# A nanobody on the helix-strand face of an archaeal DUF2203 family protein

## The surface under the binder

The binder, a nanobody, covers a largely greasy patch on a DUF2203 family protein from Archaea, where two helices lie beside the edge of a strand. Everything said here about structure and binding is a computed prediction; nothing has been measured.

Target sequence: MEKTHLSLEEAEELITKIKPSIIKLMRINKVLLLLKSVRIEYDDPHMSMTYNLRKKKKLYKLSYDFYNLLDKLHTQGCLVRDLNRGEVDFHSMFDGREIMLCWQISEKNIRYWHEADGGRETKKPVSMLIKIRKRLI

Starting binder: EVQLQASGGGLVQPGGSLRLSCAASGIILLYADLSWYRQAPGKQREVVATIIRPFIEEYQDSVEGRFTISRDMAKNTVYLQMNSLKPEDTAVYFCNAKDKISGPRNYWGQGTQVTVSS

Co-folded model of the target and the binder:
């Protein structure tokens, strides 16, 4: 499926709509990690089998919910980068090339961008996009 | 550009352990199916373990209970913990990522040799 490229303004509008989804992803991730780390064994083999089947069913359900939400966000142009800090990128275009707009859930607005092949450590302020555009007009 | 770099192979005695690592760049592991494959001399490459996105783990019957696939999102690295190694596990091991963001693209790391011998 082709990704959606968003302008800075479009990404800013999307933030309020997707924030609950990002929080839900962060919660599901924590539950999945906890569920995978806990082991319970009973002396009765039937009880151990029942527990393991319930655990597996819950893992599959949560993984399915997680995948669907992640895919939905991506079709809207939102790429999840880090679930511990709630960091996301938005696919964007500037001057004919792909860039990423960087947002963290603790921030009100998008403050940074980076080149599409770069990491968030190479981020630059979005004011550079505005300044470059003015020079070209 | 996507790059996968596997490491951690070596020579080990039967019953020993090894941990393989596969560092990824240019791909986000959260959006990929991640696998370890192996190829013994004269045999076809076969899948050993897979993380099907986002958290489902599947194993070849012969390694289940002995091998564990995992990933570290912060380090963008996938691992294969191999315990209770047997001579039959001797092979070149390859990591694989199937990117789901832009369609079904396979990316392969270079192999790392695992030899189980007394």
């Amino acid at each position: 499926m082709e990704k959606t490229h968003l302008s800075l303004e479009e990404a800013e509008e999307l933030i309020t709509k997707i924030k609950p989804s990002i929080i839900k992803l962060m919660r599901i991730n924590k539950v999945l990690l906890l569920l995978k780390s806990v082991r319970i064994e009973y002396d009765d083999p039937h009880m151990s089998m029942t527990y393991n089947l319930r655990k597996k069913k819950k893992l599959y359900k949560l993984s399915y919910d997680f995948y669907n939400l992640l895919d939905k966000l991506h079709t809207q142009g939102c790429l999840v980068r880090d679930l511990n800090r709630g960091e996301v990128d938005f696919h964007s275009m500037f001057d004919g090339r792909e860039i990423m707009l960087c947002w963290q859930i603790s921030e009100k607005n998008i403050r940074y961008w980076h080149e599409a092949d770069g990491g968030r450590e190479t981020k630059k302020p979005v004011s550079m996009l505005i300044k470059i555009r003015k020079r070209l007009i | 550009e996507v790059q996968l770099q596997a490491s951690g192979g070596g020579l080990v005695q039967p019953g020993g352990s090894l941990r393989l690592s596969c560092a990824a760049s240019g791909i986000i592991l959260l959006y990929a199916d991640l696998s370890w494959y192996r190829q013994a001399p004269g045999k076809q490459r076969e899948v050993v373990a897979t993380i099907i996105r986002p958290f489902i783990e599947e194993y070849q019957d012969s390694v289940e209970g002995r091998f564990t696939i995992s990933r570290d999102m912060a380090k963008n690295t996938v691992y294969l913990q191999m315990n209770s190694l047997k001579p039959e596990d001797t092979a070149v091991y390859f990591c694989n990522a199937k990117d789901k963001i832009s369609g079904p693209r396979n990316y392969w790391g270079q192999g790392t040799q695992v030899t189980v011998s007394s």

On the target, the first helix contributes Asn29, Leu32, Leu33 and Lys36. The second runs from Leu59 to His74 and offers Phe66, Tyr67 and Leu70, with polar Ser63 and Asp71 among them. The strand adds Cys78 to Arg81, and Met1 and Leu83 sit in loops at the margins.

In the starting model, the binder's CDR1 lies on the strand and the second helix: Ile28 touches Leu79 and Arg81, Leu30 reaches Phe66, Leu70, Val80 and Leu83, and Tyr31 rests on Leu70, Leu79 and Val80. CDR2 spans both helices, with Phe55 against Asn29, Leu32 and Phe66, and Glu57 in a salt bridge with Lys36. CDR3 adds only Ile101, against His74.

## CDR2 position 54 and CDR1 position 31

In the P54N variant, the binder's predicted hold on the target is essentially unchanged. Binder residue 54 sits in CDR2, over the second helix. Pro54 touches Ser63 and Phe66 of the target; Asn54 keeps only Phe66, while the binder's Lys100 picks up Tyr67. The small loss and small gain may roughly cancel. The current lead keeps Pro54.

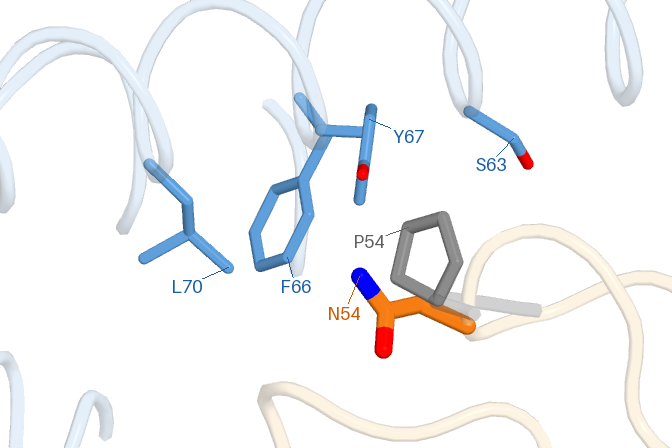
Close-up of P54N, with the old side chain in gray, the new one in orange and target residues Ser63, Phe66, Tyr67 and Leu70 in blue. Here and below, any dashes link polar atoms that lie close in one sampled model; the description keeps to bonds found in a majority of the models.

Upon Y31N and P54L together, the complex is predicted to form far less readily. In the current lead, Tyr31 of CDR1 lies on the target's Leu70, Leu79 and Val80, and its side chain hydrogen-bonds to the backbone of Val80. Pro54 has the contacts already described. The candidate yields no pose that can be trusted, so there are no new contacts to read. Asn31 is small and polar and lacks tyrosine's aromatic ring, a likely handicap on this greasy ground, but the pair does not show which replacement does the damage. The lead stands.

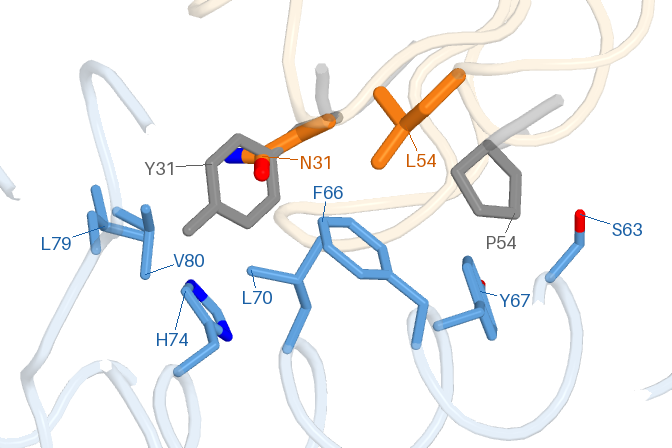
Close-up of Y31N and P54L, with target residues Ser63, Phe66, Tyr67, Leu70, His74, Leu79 and Val80.

The next candidate carries Y31S and P54D, and it is predicted to bind far less well than the current lead. The same two positions change, again without a reliable pose. Ser31 is smaller still and has no ring to lay on Leu70 and Leu79, while Asp54 brings a negative charge close to the target's Phe66. Either could plausibly hurt, and the result cannot divide the blame. The lead keeps Tyr31 and Pro54.

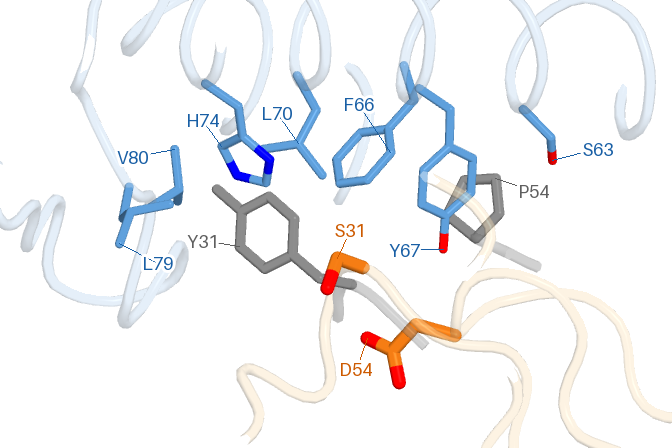
Close-up of Y31S and P54D, with target residues Ser63, Phe66, Tyr67, Leu70, His74, Leu79 and Val80.

## The strand edge and the His74 end

If I28L and I101R are introduced together, the predicted verdict for binding is no real change. Residue 28 is in CDR1, beside the target's strand, and Leu28 touches the same Leu79 and Arg81 as Ile28 does. Residue 101 is in CDR3, where Ile101 meets only His74; Arg101 keeps that contact and adds Leu79. The extra contact brings no visible benefit, perhaps because a charged side chain gains little from a greasy neighbor. A small effect of one replacement could also be hiding behind the other. Neither is carried forward.

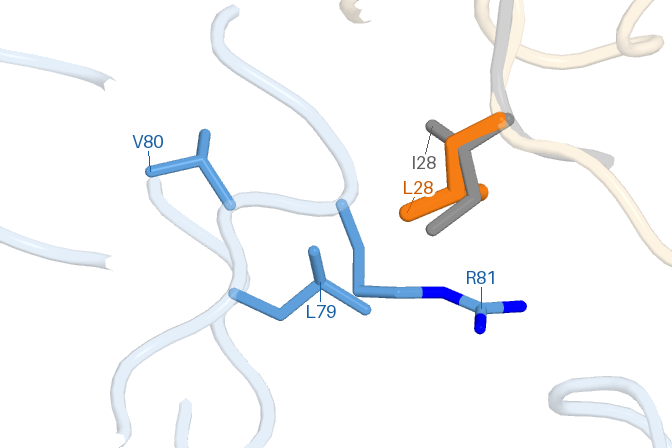
Close-up of I28L, with target residues Leu79, Val80 and Arg81.

## Tyr31 over Leu70 and the strand

In the Y31E variant, the binder's predicted hold on the target is much weaker. This time position 31 changes alone, so the loss belongs to it. Tyr31 combines broad contact with Leu70, Leu79 and Val80 with a side-chain hydrogen bond to the backbone of Val80. Glu31 has no ring and puts a negative charge among greasy residues, which probably explains the collapse; the model settles on no dependable pose. The current lead keeps Tyr31.

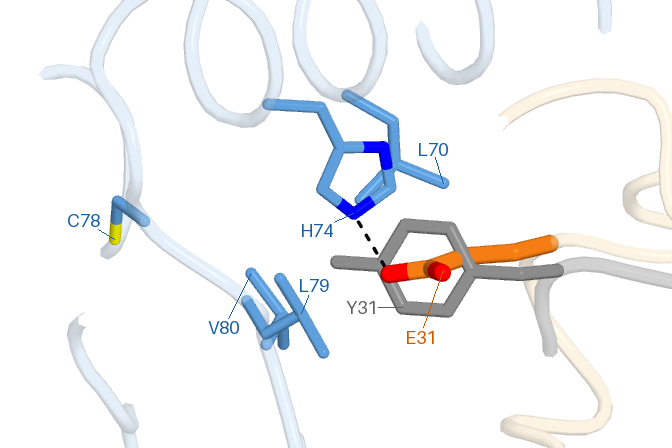
Close-up of Y31E, with target residues Leu70, His74, Cys78, Leu79 and Val80.

Upon Y31V and F55N together, the complex is predicted to form far less readily. Val31 is greasy, but it is smaller than tyrosine and its side chain cannot hydrogen-bond to Val80. Phe55, at the tip of CDR2, lies on the target's Asn29, Leu32 and Phe66, and Asn55 replaces its aromatic ring with a short polar group. Both changes look costly on these grounds, yet with no trustworthy pose and no separate test, their shares stay unknown. Both original residues remain in the lead.

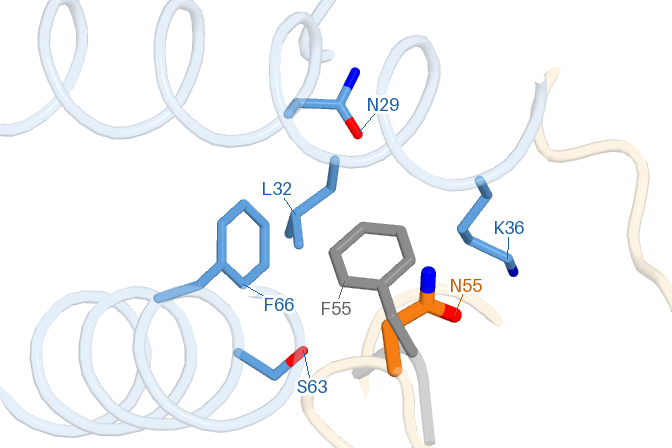
Close-up of F55N laid onto the earlier design's pose, with target residues Asn29, Leu32, Lys36, Ser63 and Phe66.

## CDR2 position 53 on Tyr67

This candidate carries R53Y, and it is predicted to outperform the current lead in binding the target. Arg53 sits in CDR2 against the target's Tyr67, which it both touches and hydrogen-bonds. Tyr53 gives up that hydrogen bond but lies on Tyr67 and Leu70. Nearby, the binder's Phe55 gains Leu62 and Ser63, while Ile28 loses Leu79. The likely reason is that an uncharged aromatic side chain suits this greasy patch better than a charged one. R53Y is carried forward into the new lead.

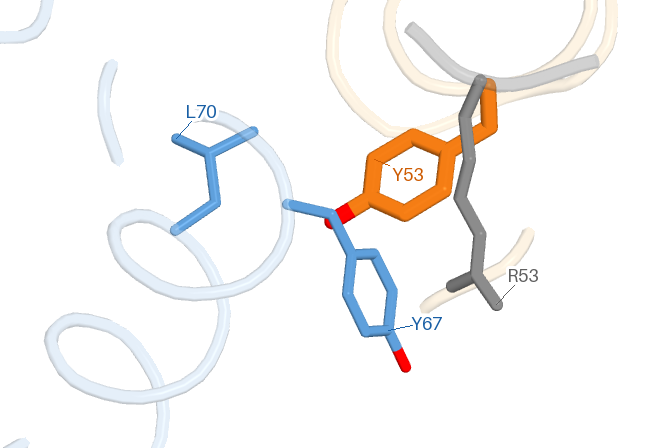
Close-up of R53Y, with target residues Tyr67 and Leu70.

## CDR3 position 101 along the second helix

If P54N and I101F are introduced together, the predicted verdict for binding is improvement. In the current lead, Pro54 touches Ser63, Phe66 and Tyr67, and Asn54 keeps only Phe66. The larger change is in CDR3: Ile101 meets just Leu79, whereas Phe101 covers Tyr67, Leu70, Asp71 and His74. Around them, Ile28 regains Leu79, Tyr31 adds His74 and Phe55 touches Asn29, while Tyr53 loses Leu70 and Phe55 loses Leu62. Phe101's larger aromatic surface is the more likely source of the gain, since P54N alone made little difference in the earlier lead, but I101F is not tested by itself. Both replacements are carried forward.

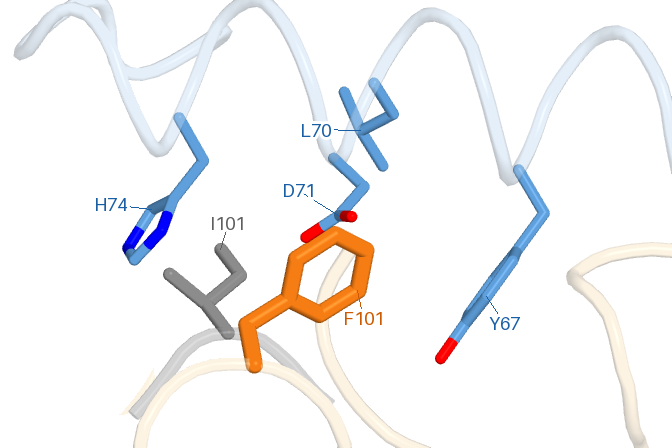
Close-up of I101F, with the old binder laid onto the new pose and target residues Tyr67, Leu70, Asp71 and His74.

## Leu30 beside Phe66, Leu70 and Val80

In the variant with L30T and N54V, the binder's predicted hold on the target is weaker. Leu30 of CDR1 nestles against the target's Phe66, Leu70 and Val80; Thr30 only grazes Leu70. Val54 keeps the Phe66 contact that Asn54 has, and the binder's framework residue Met73 gains Leu83. Thr30, smaller and more polar, probably gives up greasy contact that matters, though a share from N54V cannot be excluded. The lead retains Leu30 and Asn54.

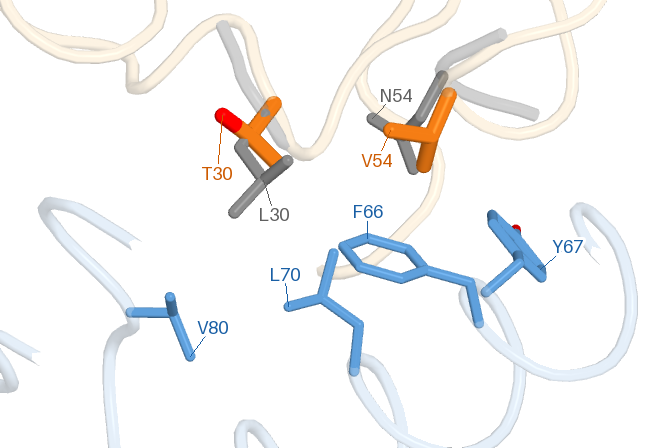
Close-up of L30T and N54V, with target residues Phe66, Tyr67, Leu70 and Val80.

Upon L30I and Y31R together, the complex is predicted to form far less readily. In the current lead, Tyr31 lies on Leu70, His74 and Leu79 and still hydrogen-bonds to the backbone of Val80. Arg31 can make hydrogen bonds too, but it carries a positive charge and has no aromatic ring to set on the two leucines. Ile30 is as greasy as the leucine it replaces, so Arg31 is the likelier culprit, though not a proven one. No believable pose emerges, and the lead is unaltered.

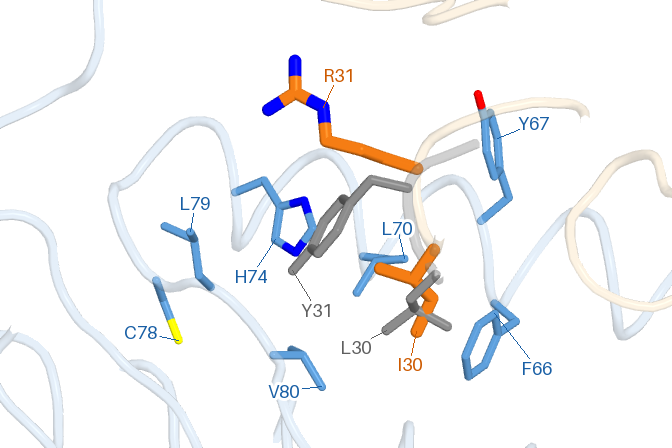
Close-up of Y31R and L30I, with target residues Phe66, Tyr67, Leu70, His74, Cys78, Leu79 and Val80.

## Positions 54 and 101 together

This candidate carries N54W and F101Y, and it is predicted to underperform the current lead in binding the target. Trp54 leaves Phe66 for Tyr67. Tyr101 keeps Asp71 and His74 and gains a side-chain hydrogen bond to the backbone of Asp71, but it loses Tyr67 and Leu70. Elsewhere, the binder's Leu30 makes a backbone hydrogen bond to Tyr67, and Met73 touches Leu83. It seems that the new hydrogen bonds do not repay the lost greasy contact, although the two replacements cannot be separated. Asn54 and Phe101 stay.

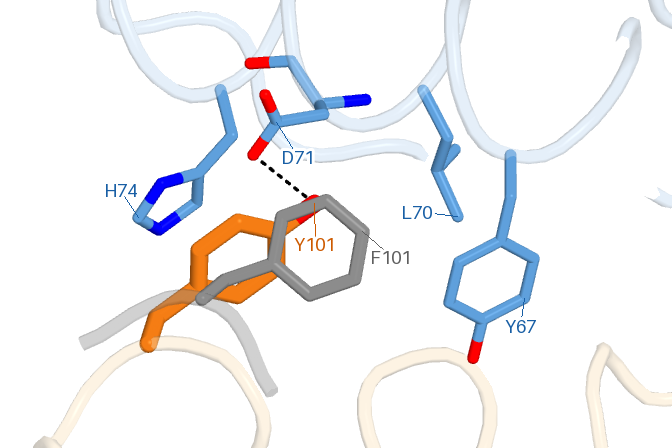
Close-up of F101Y, with target residues Tyr67, Leu70, Asp71 and His74.

## Position 53 revisited

If Y53L is introduced, the predicted verdict for binding is improvement. In the current lead, Tyr53 touches only the target's Tyr67. Leu53 keeps that residue and adds Ser63 and Tyr64, one helical turn earlier. A compact greasy side chain apparently suits this spot better than a bulkier aromatic one. Because the replacement is tested alone, the gain is its own, and Leu53 joins the lead.

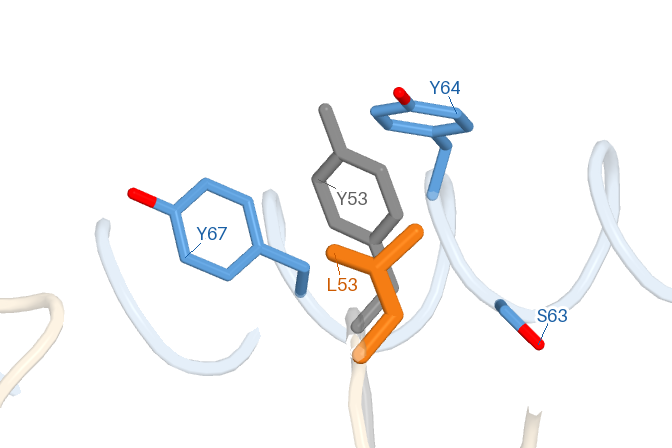
Close-up of Y53L, with target residues Ser63, Tyr64 and Tyr67.

## CDR1 positions 28 and 32, and CDR3 position 102

In the variant with I28L and A32L, the binder's predicted hold on the target is stronger. Leu28 touches Leu79 and Arg81, exactly as Ile28 does. Residue 32, also in CDR1, has no steady contact with the target either as alanine or as leucine. The only listed gain is between the binder's Phe55 and the target's Leu33, so the contacts do not really explain the improvement. Both replacements enter the lead.

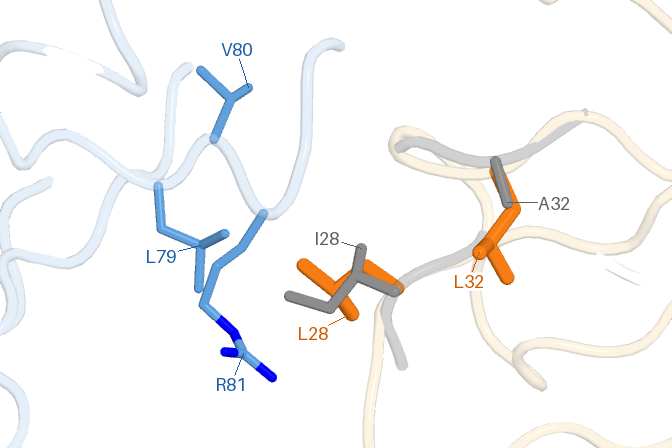
Close-up of I28L and A32L, with target residues Leu79, Val80 and Arg81.

Upon L28I, which reverses one of those two replacements, the complex is predicted to form less readily. Ile28 now touches Arg81 but no longer Leu79. Leucine and isoleucine are equally greasy, so the difference probably lies in shape. The result suggests that Leu28 contributes to the preceding gain, while leaving the role of Leu32 open. Leu28 stays in the lead.

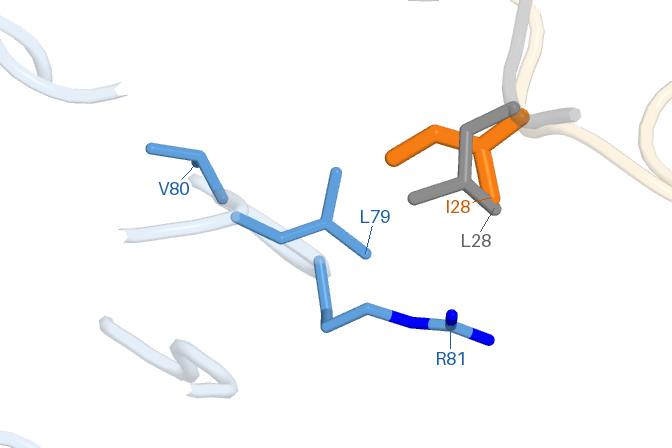
Close-up of L28I, with target residues Leu79, Val80 and Arg81.

This candidate carries L53V and S102T, and it is predicted to underperform the current lead. Val53 touches the same Ser63, Tyr64 and Tyr67 as Leu53. In CDR3, Ser102 meets the target's Met1, while Thr102 turns up against His74 instead. Phe55 gains Ser63 but loses Leu33, and Ile56 loses Leu59. Valine's smaller side chain may fill the space at position 53 less well, but S102T could also be at fault. Leu53 and Ser102 remain.

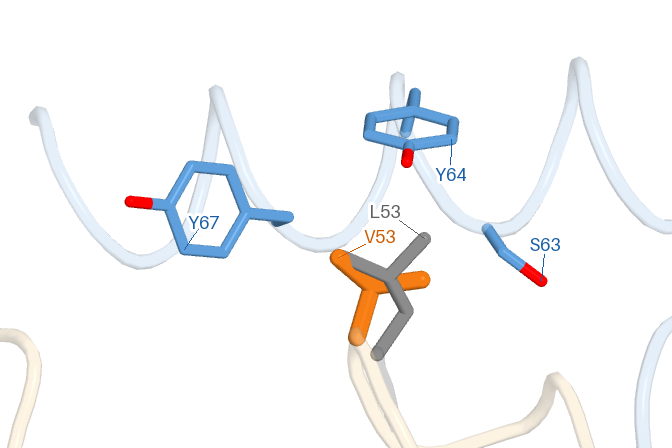
Close-up of L53V, with target residues Ser63, Tyr64 and Tyr67.

If Y31H and I56D are introduced together, the predicted verdict for binding is severe impairment. His31 retains an aromatic ring, but a smaller and more polar one than tyrosine's. Ile56 of CDR2 lies on the target's Leu59, Tyr60 and Ser63, where Asp56 would set a negative charge beside greasy side chains. Either change may be harmful; the candidate has no reliable pose, and the pair leaves the question open. The lead keeps Tyr31 and Ile56.

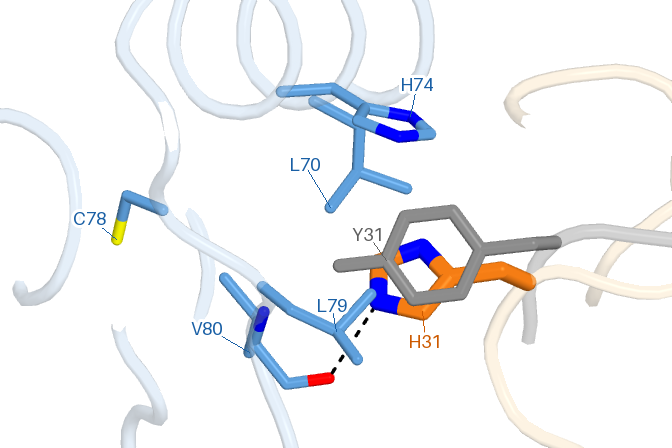
Close-up of Y31H, with target residues Leu70, His74, Cys78, Leu79 and Val80.

In the variant with L28V and S102Y, the binder's predicted hold on the target is weaker. Val28 makes only slight contact with Val80 and Arg81 and loses Leu79. Tyr102 keeps Met1 and adds His74, but Phe101 loses His74, and Phe55 gains Ser63. The shorter valine probably covers less of the strand, though S102Y may share the blame. The lead is unchanged.

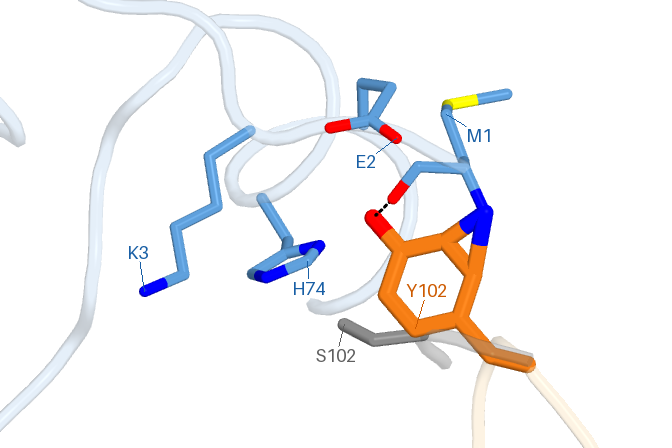
Close-up of S102Y, with target residues Met1, Glu2, Lys3 and His74.

## The overall best design

The best design carries I28L, A32L, R53L, P54N and I101F, and it is predicted to bind far better than the starting binder.

Final binder: EVQLQASGGGLVQPGGSLRLSCAASGILLLYLDLSWYRQAPGKQREVVATIILNFIEEYQDSVEGRFTISRDMAKNTVYLQMNSLKPEDTAVYFCNAKDKFSGPRNYWGQGTQVTVSS

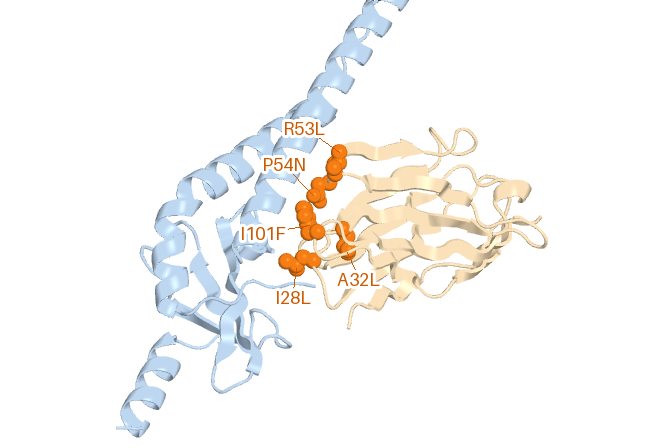
The whole final complex, with the target in pale blue, the binder in pale orange and the side chains that differ from the start as orange spheres.

## What this target wants from a binder

The predictions favor a broad greasy surface with a few polar anchors. Tyr31 is the clearest requirement: every replacement tried there goes with a large predicted loss, and Y31E shows it alone. Its aromatic contact and its hydrogen bond to the Val80 backbone seem to be needed together.

Position 28, facing Leu79 and Arg81, favors leucine over isoleucine. Position 53, facing Ser63, Tyr64 and Tyr67, favors leucine over tyrosine, and tyrosine over arginine. Valine appears at both positions only in weaker pairs. Position 101 appears to favor phenylalanine, which spans Tyr67 to His74, though its gain arrives alongside P54N.

Leu30, Phe55 and Ile56 are best kept greasy. The evidence is suggestive only, since each was changed alongside another residue. Position 54 accepts proline or asparagine about equally in the one direct comparison. Glu57, paired with Lys36, and Glu58, hydrogen-bonded to Tyr60, are untested but form part of the final predicted interface.

What the predictions advise against is charge or a small polar group at position 31, and giving up greasy contact along the second helix for an extra hydrogen bond.